How does an antibody grip a surface where positive and negative charges sit beside hydrophobic side chains and exposed backbone? This site on Immediate-early protein 2, made of strands and loops, poses that problem. All structures and binding effects here are computed rather than measured, and may be mistaken.

The target: MSLFRVERAVPLAPEEVWRRLTDWPAHGRQVPLTRTRVLTPGPNGAGVRFTARTGIGRLSFDDPMEVVRWEPPAAGRPGVCRLEKSGRVVRGWAVVEVTSAPGGGSRVVWTEELSLRGLPRAFDPVLGAAGRFLFGRAVDGLLREG

The starting antibody Fv: VH: QVQLQESGPGLVKPSETLSLTCTVSGFSVSSYVLHWVRQAPGKGLEWLGVIYLNGSTHYNTPFTSRLTISVDTSKNQFSLKLSSVTAADTAVYYCARTERGYLDHWGQGTLVTVSS VL: EIVLTQSPDFQSVTPKEKVTITCRASQSVDDLLHWYQQKPDQSPKLLIKHADTLESGIPSRFSGSGSGTDFTLTINSLEAEDAATYYCQQSLSRLQTFGQGTKLEIK

Co-folded model of the target and the binder:
Amino acid sequence: MSLFRVERAVPLAPEEVWRRLTDWPAHGRQVPLTRTRVLTPGPNGAGVRFTARTGIGRLSFDDPMEVVRWEPPAAGRPGVCRLEKSGRVVRGWAVVEVTSAPGGGSRVVWTEELSLRGLPRAFDPVLGAAGRFLFGRAVDGLLREG
Amino acid sequence: QVQLQESGPGLVKPSETLSLTCTVSGFSVSSYVLHWVRQAPGKGLEWLGVIYLNGSTHYNTPFTSRLTISVDTSKNQFSLKLSSVTAADTAVYYCARTERGYLDHWGQGTLVTVSS
Amino acid sequence: EIVLTQSPDFQSVTPKEKVTITCRASQSVDDLLHWYQQKPDQSPKLLIKHADTLESGIPSRFSGSGSGTDFTLTINSLEAEDAATYYCQQSLSRLQTFGQGTKLEIK
């Protein structure tokens, strides 16, 4: 399993950060060669499944996820979302946490642990570095004011 | 070391509320997605509902008006209440937990008979 | 609702034979299809997860295949202890469902 963590401090309110980070289709637009598709009909929240597909044509892989914890931020309460990664190729979990910062704005922590089926564990550092880079860029893109 | 155990009355009268408790050990009820499943005598498995880590629930369509699933974190338990029962609710009731969508651990099951 | 239809409903089998059980979903469930074994008076037990992945501790004579709508559970040299009812289950939908079951008996 490969672990990575992305932390950001942003001037946005926690509710707005949450809205942007949990817009699953928007994640695919932040990562090259990636499309995100929500599989489960209905509102966002616990039990929603979506998949991120990265690649070109037959040279692609899916990263299907389920929302297993969904606690939007509220006054005095941090936002917490947990994803389970249950794909054939990609396994693991992700947790996003959104808290108020002292003095205004928000603190975002995205923690993820994952593995690729059939990839020797000697490649875990490369996988972690790639994940940190790609999700760091995705988080920055989602949180950019525009 | 992961264990789930159902408990509750084995006999419930028609129109009353069936109430069951699942006591777990080896994990926290607040850390896993948890399910109730039942099986009428001689019949197949019927999924009843699920509770997610934050207490959100989804129930099988026939049960949406009668079923309540809840968690008691302090006792490390989760429970099922099924109101207005009839003889059709006679079944073995199982609690189970899921990891990544499949039910990896099940309780022993408890038979509940609905009879006058 | 995603309906899972198993075939056959019942099969009488001889030890050492290869046994094939199918599960057809009314719509695609990708690979989110799991197989369970239930012996008389016992709780169900997970055999195969995500269509083709054998659960730890399950004998290698069990295997699974398929994706989308058509799935197969195979027992490649039946043993007497494999007499049981087998269920498929999909986990794509919030409304989860089981197949109706396939009962295997030893001749």

H: and L: mark the binder's heavy and light chains, and unprefixed residues belong to the target. Numbering is sequential along each chain. Each variant is built on and compared with the current lead, initially the starting design.

## H:His58

In CDR-H2, H:His58 hydrogen-bonds to the Ala46 backbone. Does changing H:histidine 58 to tyrosine hurt or help? It helps predicted binding, and this variant becomes the current lead. Tyrosine keeps the bond and also rests against Ala46, so its larger ring probably buries more surface.

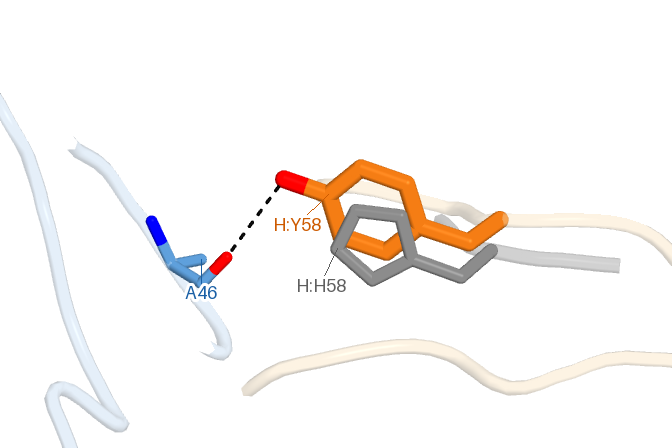
H:histidine 58 (gray) to tyrosine (orange), beside the target's Ala46 (blue). In every panel, a dashed line is a polar contact in that particular model; some don't hold up in repeat predictions, and the text doesn't count them.

## L:Gln96

L:Gln96, in CDR-L3, has no lasting target contact. What does L:glutamine 96 to arginine do to affinity? Computed affinity increases, and the mutation is kept. Arginine forms a salt bridge with Glu66, which apparently outweighs its closeness to the positive Arg49.

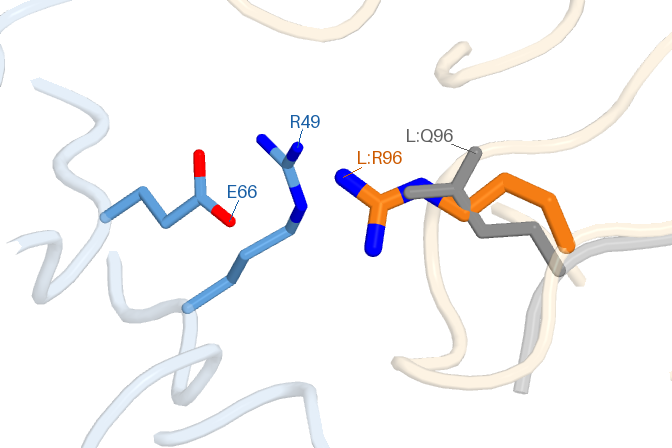
L:glutamine 96 to arginine, with Arg49 and Glu66.

## H:Leu34 and H:Arg100

H:Leu34, in CDR-H1, makes no stable contact. H:Arg100, in CDR-H3, has a backbone hydrogen bond to Glu84 and touches Ser86 and the like-charged Arg91. Would we regret ordering H:leucine 34 to tryptophan with H:arginine 100 to serine? Not really: predicted binding is about the same, so the current lead stays. Tryptophan finds no partner, and serine only grazes Arg49 and Ser86. Relief from repulsion may offset the lost contacts.

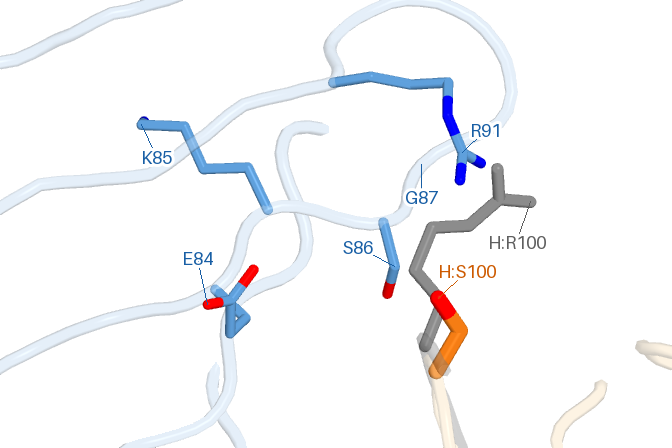
H:arginine 100 to serine, with Glu84, Ser86 and Arg91.

## H:Gly101

H:Gly101, in CDR-H3, just brushes Arg49. How does H:glycine 101 to proline affect complex formation? It is predicted to make little difference, and is not kept. Proline meets Ser86 while H:Arg100 loses its bond to Glu84, perhaps an even trade.

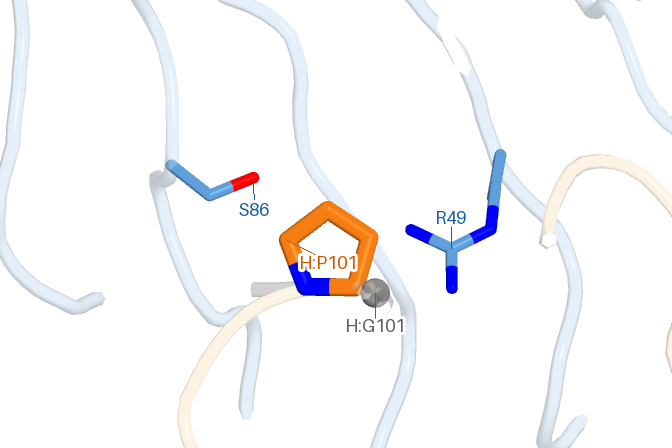
H:glycine 101 to proline, with Arg49 and Ser86.

## H:Thr98 and H:Arg100

In the same loop, H:Thr98 has no regular partner, while H:Arg100 reaches Glu84, Ser86 and Arg91. Does H:threonine 98 to asparagine with H:arginine 100 to serine favour binding or disfavour it? The pair strongly disfavours modelled binding and is dropped. Asparagine skims Glu66, serine hydrogen-bonds to Ser86, and L:His50 loses a backbone bond to Arg88. Serine is tolerated in the earlier pair, so suspicion falls on asparagine, though no variant isolates it.

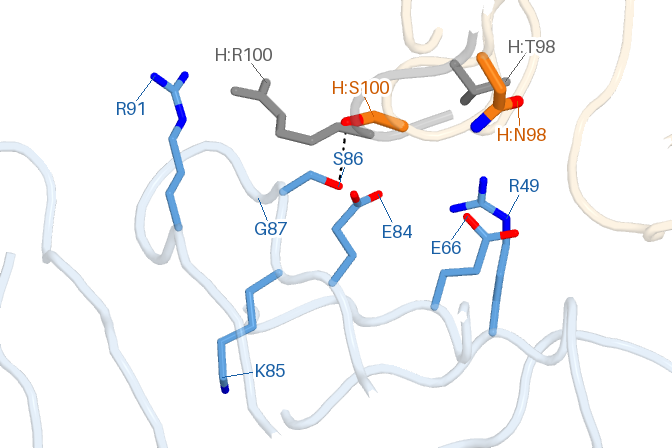
H:threonine 98 to asparagine and H:arginine 100 to serine, with Glu66, Ser86 and Arg91.

## H:Leu53

H:Leu53, in CDR-H2, lies against Val68 and Arg69 and bonds backbone to backbone with Val68. Does H:leucine 53 to isoleucine hurt or help? It hurts predicted binding, so leucine stays. Isoleucine retains those contacts, which leaves the loss unexplained.

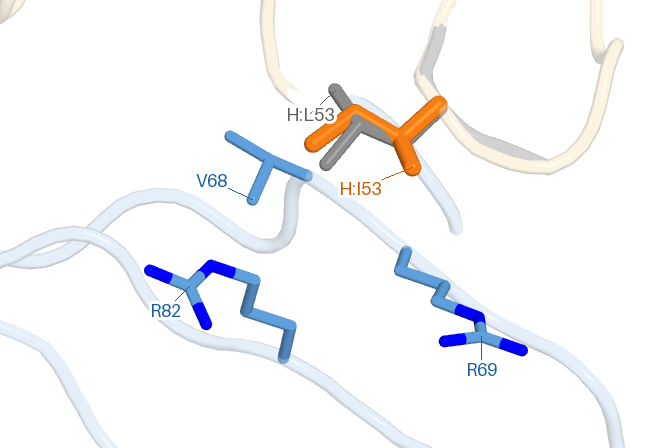
H:leucine 53 to isoleucine, with Val68, Arg69 and Arg82.

## Back to H:Gly101

Glycine here hardly reaches Arg49. What does H:glycine 101 to tryptophan do to affinity? Computed affinity decreases, and glycine remains. Tryptophan touches Arg49, Pro64, Met65 and Glu66 and hydrogen-bonds to Glu66, but H:Arg100 loses its Glu84 bond. Accommodating the ring may cost the loop more than the contacts repay.

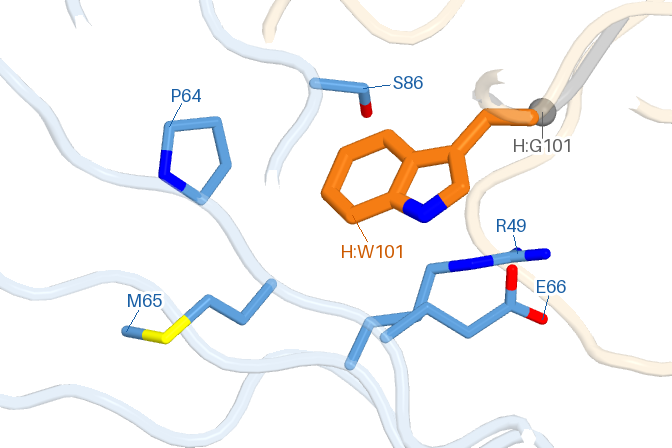
H:glycine 101 to tryptophan, with Arg49, Pro64, Met65 and Glu66.

## H:Tyr52

H:Tyr52, in CDR-H2, lies across Ala46, Gly47, Glu66 and Val68, hydrogen-bonding to Glu66. Would we regret ordering H:tyrosine 52 to phenylalanine? Probably: predicted binding gets far worse, and tyrosine stays. The ring keeps its other neighbours but loses Glu66 altogether, suggesting that the hydroxyl's bond to that carboxylate is an anchor.

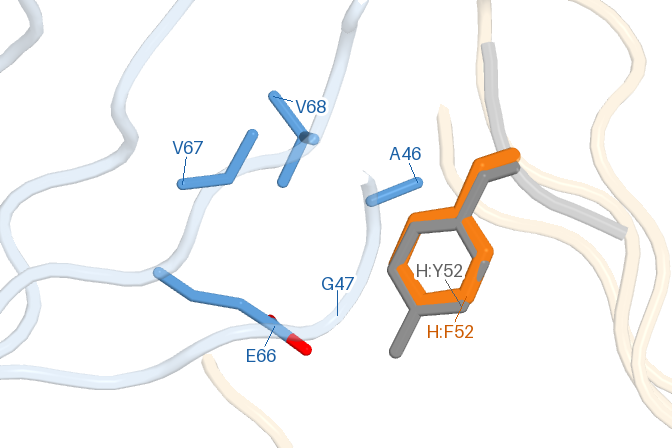
H:tyrosine 52 to phenylalanine, with Ala46, Gly47, Glu66 and Val68.

## L:Leu32 and L:Ser91

L:Leu32, in CDR-L1, grazes Leu39 and Arg49, and L:Ser91, in CDR-L3, bonds to Arg49 through its backbone. How does L:leucine 32 to phenylalanine with L:serine 91 to aspartate affect complex formation? It is predicted to be favoured, and both mutations join the current lead. Phenylalanine settles against Leu39 and Arg49, while aspartate keeps the backbone bond and adds a salt bridge to Arg49. Closer packing, charge pairing or both could be responsible.

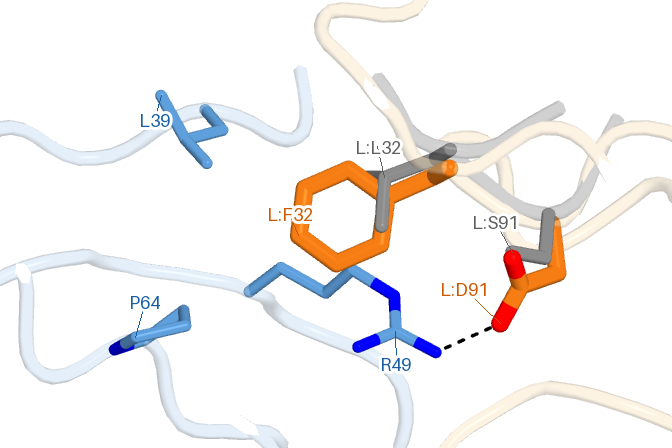
L:leucine 32 to phenylalanine and L:serine 91 to aspartate, with Leu39 and Arg49.

## H:Leu53 and L:Asp52

H:Leu53 contacts Val68 and Arg69, while L:Asp52, in CDR-L2, forms a salt bridge with Arg88. Does H:leucine 53 to tryptophan with L:aspartate 52 to tryptophan favour binding or disfavour it? The pair disfavours modelled binding and is set aside. H:Trp53 additionally reaches Arg82, and L:Trp52 leans on Arg88. Losing the salt bridge is a plausible cost, but either mutation could be at fault.

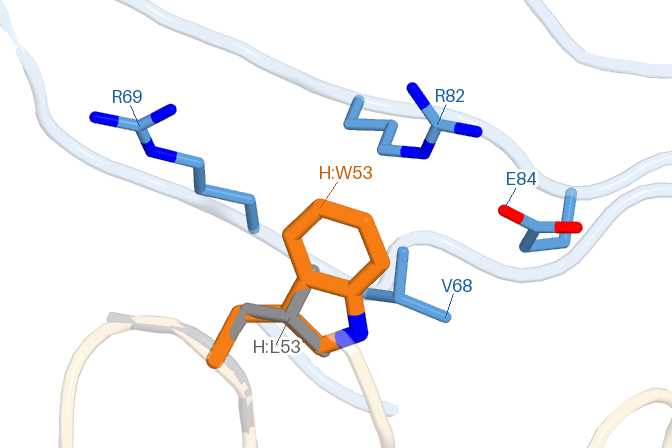
H:leucine 53 to tryptophan, with Val68, Arg69 and Arg82.

## L:Arg96

L:Arg96 pairs with Glu66 and sits near Arg49. Does L:arginine 96 to leucine hurt or help? It badly hurts predicted binding, so arginine stays. Like the original glutamine, leucine makes no lasting contact, again pointing to the value of the salt bridge.

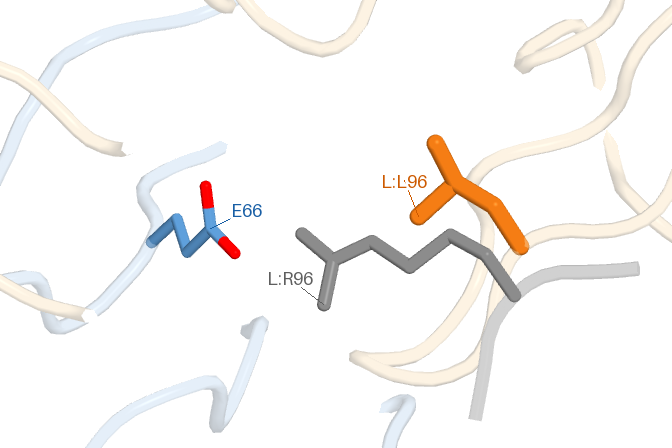
L:arginine 96 to leucine, with Glu66.

## H:Asn54

H:Asn54, in CDR-H2, touches Arg69, Trp70 and Glu71 and hydrogen-bonds to the Trp70 backbone. What does H:asparagine 54 to histidine do to affinity? Computed affinity shows no discernible change, and the current lead stands. Histidine touches and bonds to Glu71, seemingly exchanging one hydrogen bond for another.

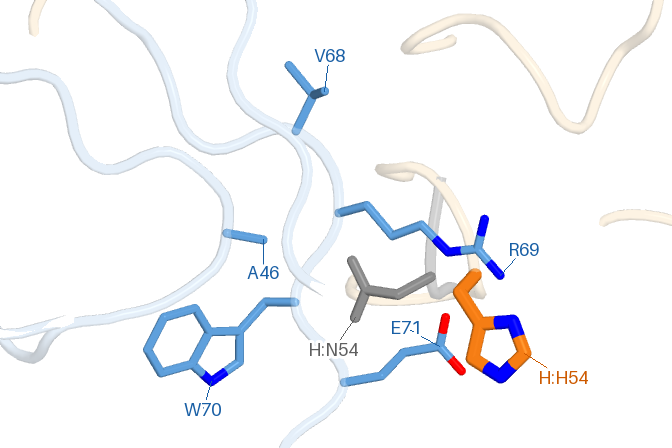
H:asparagine 54 to histidine, with Arg69, Trp70 and Glu71.

## H:Asn54 again

Given asparagine's same contacts, from Arg69 to Glu71, would we regret ordering H:asparagine 54 to aspartate? Not really: expected binding is about the same, though the mutation is not kept. Aspartate preserves the Arg69 contact and the Trp70 bond, probably because its shape is so similar.

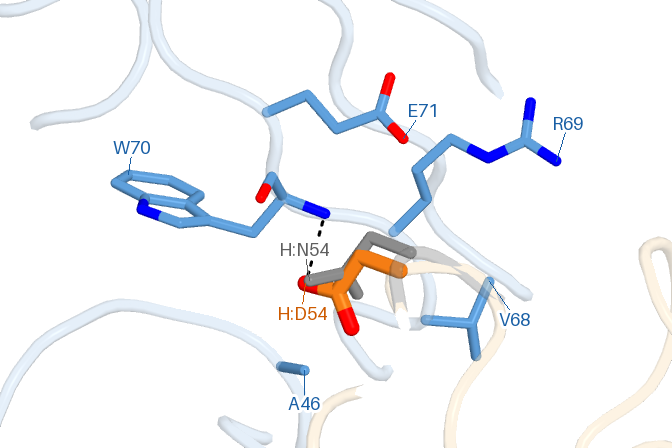
H:asparagine 54 to aspartate, with Arg69, Trp70 and Glu71.

## H:Ser56

H:Ser56, in CDR-H2, makes only glancing contact with Ala46. How does H:serine 56 to phenylalanine affect complex formation? It is predicted to be disfavoured, so serine remains. The ring rests against Ala46 and Trp70, added contacts that do not explain the decline.

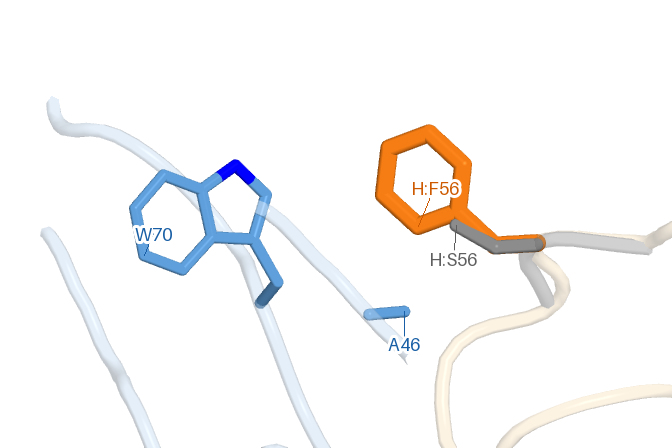
H:serine 56 to phenylalanine, with Ala46 and Trp70.

## H:Gly101 and L:Arg96

H:Gly101 brushes Arg49, and L:Arg96 pairs with Glu66. Does H:glycine 101 to tyrosine with L:arginine 96 to lysine favour binding or disfavour it? The pair disfavours modelled binding, and neither is kept. Tyrosine touches Arg49, Glu66 and Ser86 and bonds to the backbone of Pro64 and Met65. Lysine loses the salt bridge yet stays near Arg49. Its shorter reach, the tyrosine's bulk or both may be to blame.

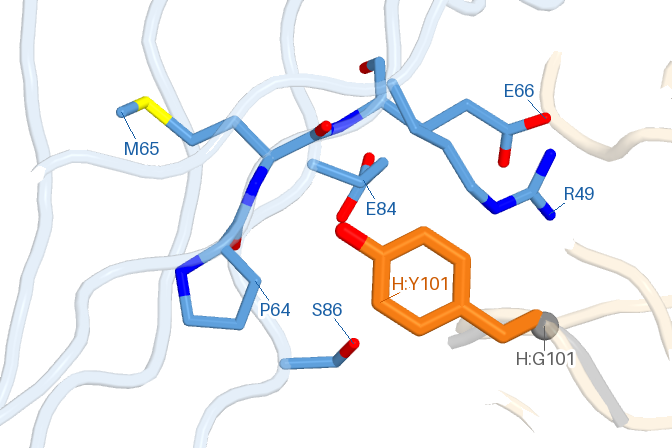
H:glycine 101 to tyrosine, with Arg49, Pro64, Met65, Glu66 and Ser86.

## L:Leu92

L:Leu92, in CDR-L3, nestles against Leu39 and bonds through its backbone to Thr40. Does L:leucine 92 to glutamate hurt or help? It greatly hurts predicted binding and is discarded. Glutamate only skims Leu39 and Arg49, and the Thr40 bond and some contacts elsewhere disappear. A charge probably suits this hydrophobic spot poorly, even with an arginine nearby.

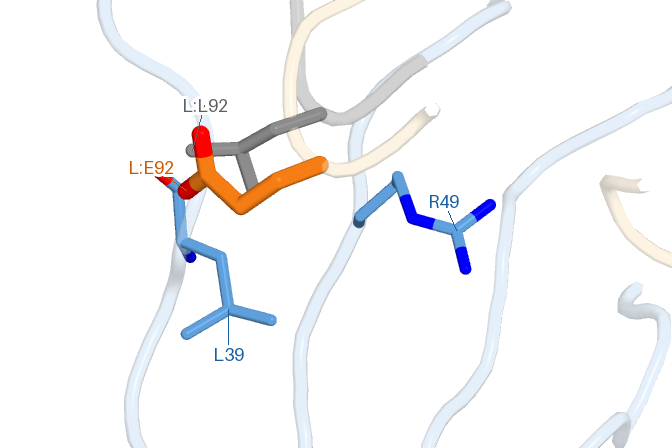
L:leucine 92 to glutamate, with Leu39 and Arg49.

## Back to H:Ser56

Serine here scarcely meets Ala46. What does H:serine 56 to threonine do to affinity? Computed affinity is essentially unchanged, and serine stays. Threonine sits more fully against Ala46, and L:Arg94 gains a bond to the Pro41 backbone, apparently for little net return.

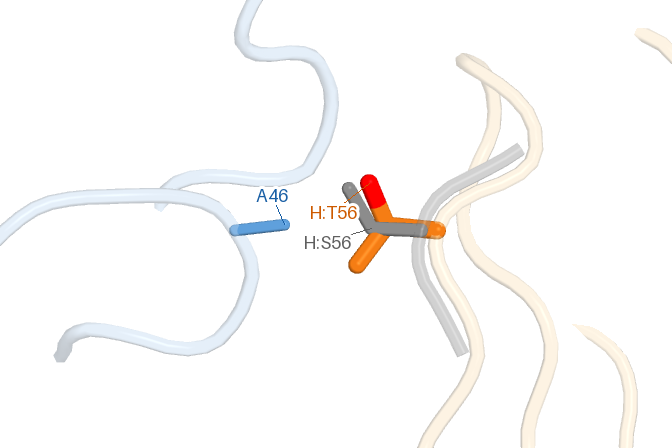
H:serine 56 to threonine, with Ala46.

## What does this target want?

The best design carries H:Tyr58, L:Phe32, L:Asp91 and L:Arg96. It is predicted to bind far better than the start, with a confidently modelled interface.

Its sequence: VH: QVQLQESGPGLVKPSETLSLTCTVSGFSVSSYVLHWVRQAPGKGLEWLGVIYLNGSTYYNTPFTSRLTISVDTSKNQFSLKLSSVTAADTAVYYCARTERGYLDHWGQGTLVTVSS VL: EIVLTQSPDFQSVTPKEKVTITCRASQSVDDFLHWYQQKPDQSPKLLIKHADTLESGIPSRFSGSGSGTDFTLTINSLEAEDAATYYCQQDLSRLRTFGQGTKLEIK

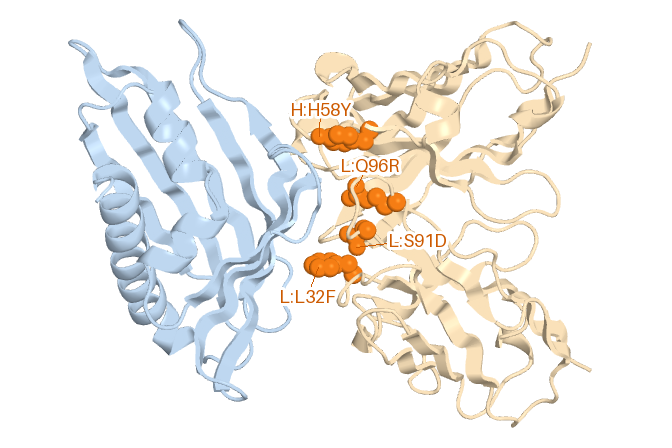
The final complex, with the target pale blue, the binder pale orange and the mutated side chains as orange spheres.

The predictions favour engaging Glu66 with both the hydroxyl of H:Tyr52 and the charge of L:Arg96. Around Leu39 and Arg49, they favour hydrophobic L:Leu92, along with aromatic L:Phe32 and acidic L:Asp91, whose benefit is seen only as a pair. They also prefer the ring of H:Tyr58 at Ala46, and leucine over isoleucine at H:53, beside Val68.

H:54 tolerates histidine or aspartate, while H:56 and H:101 fare best with small residues. The predictions argue against bulky aromatics at those last two positions, an acid at L:92, and removing either partner of Glu66. Extra contact alone is a poor guide to predicted binding at this site.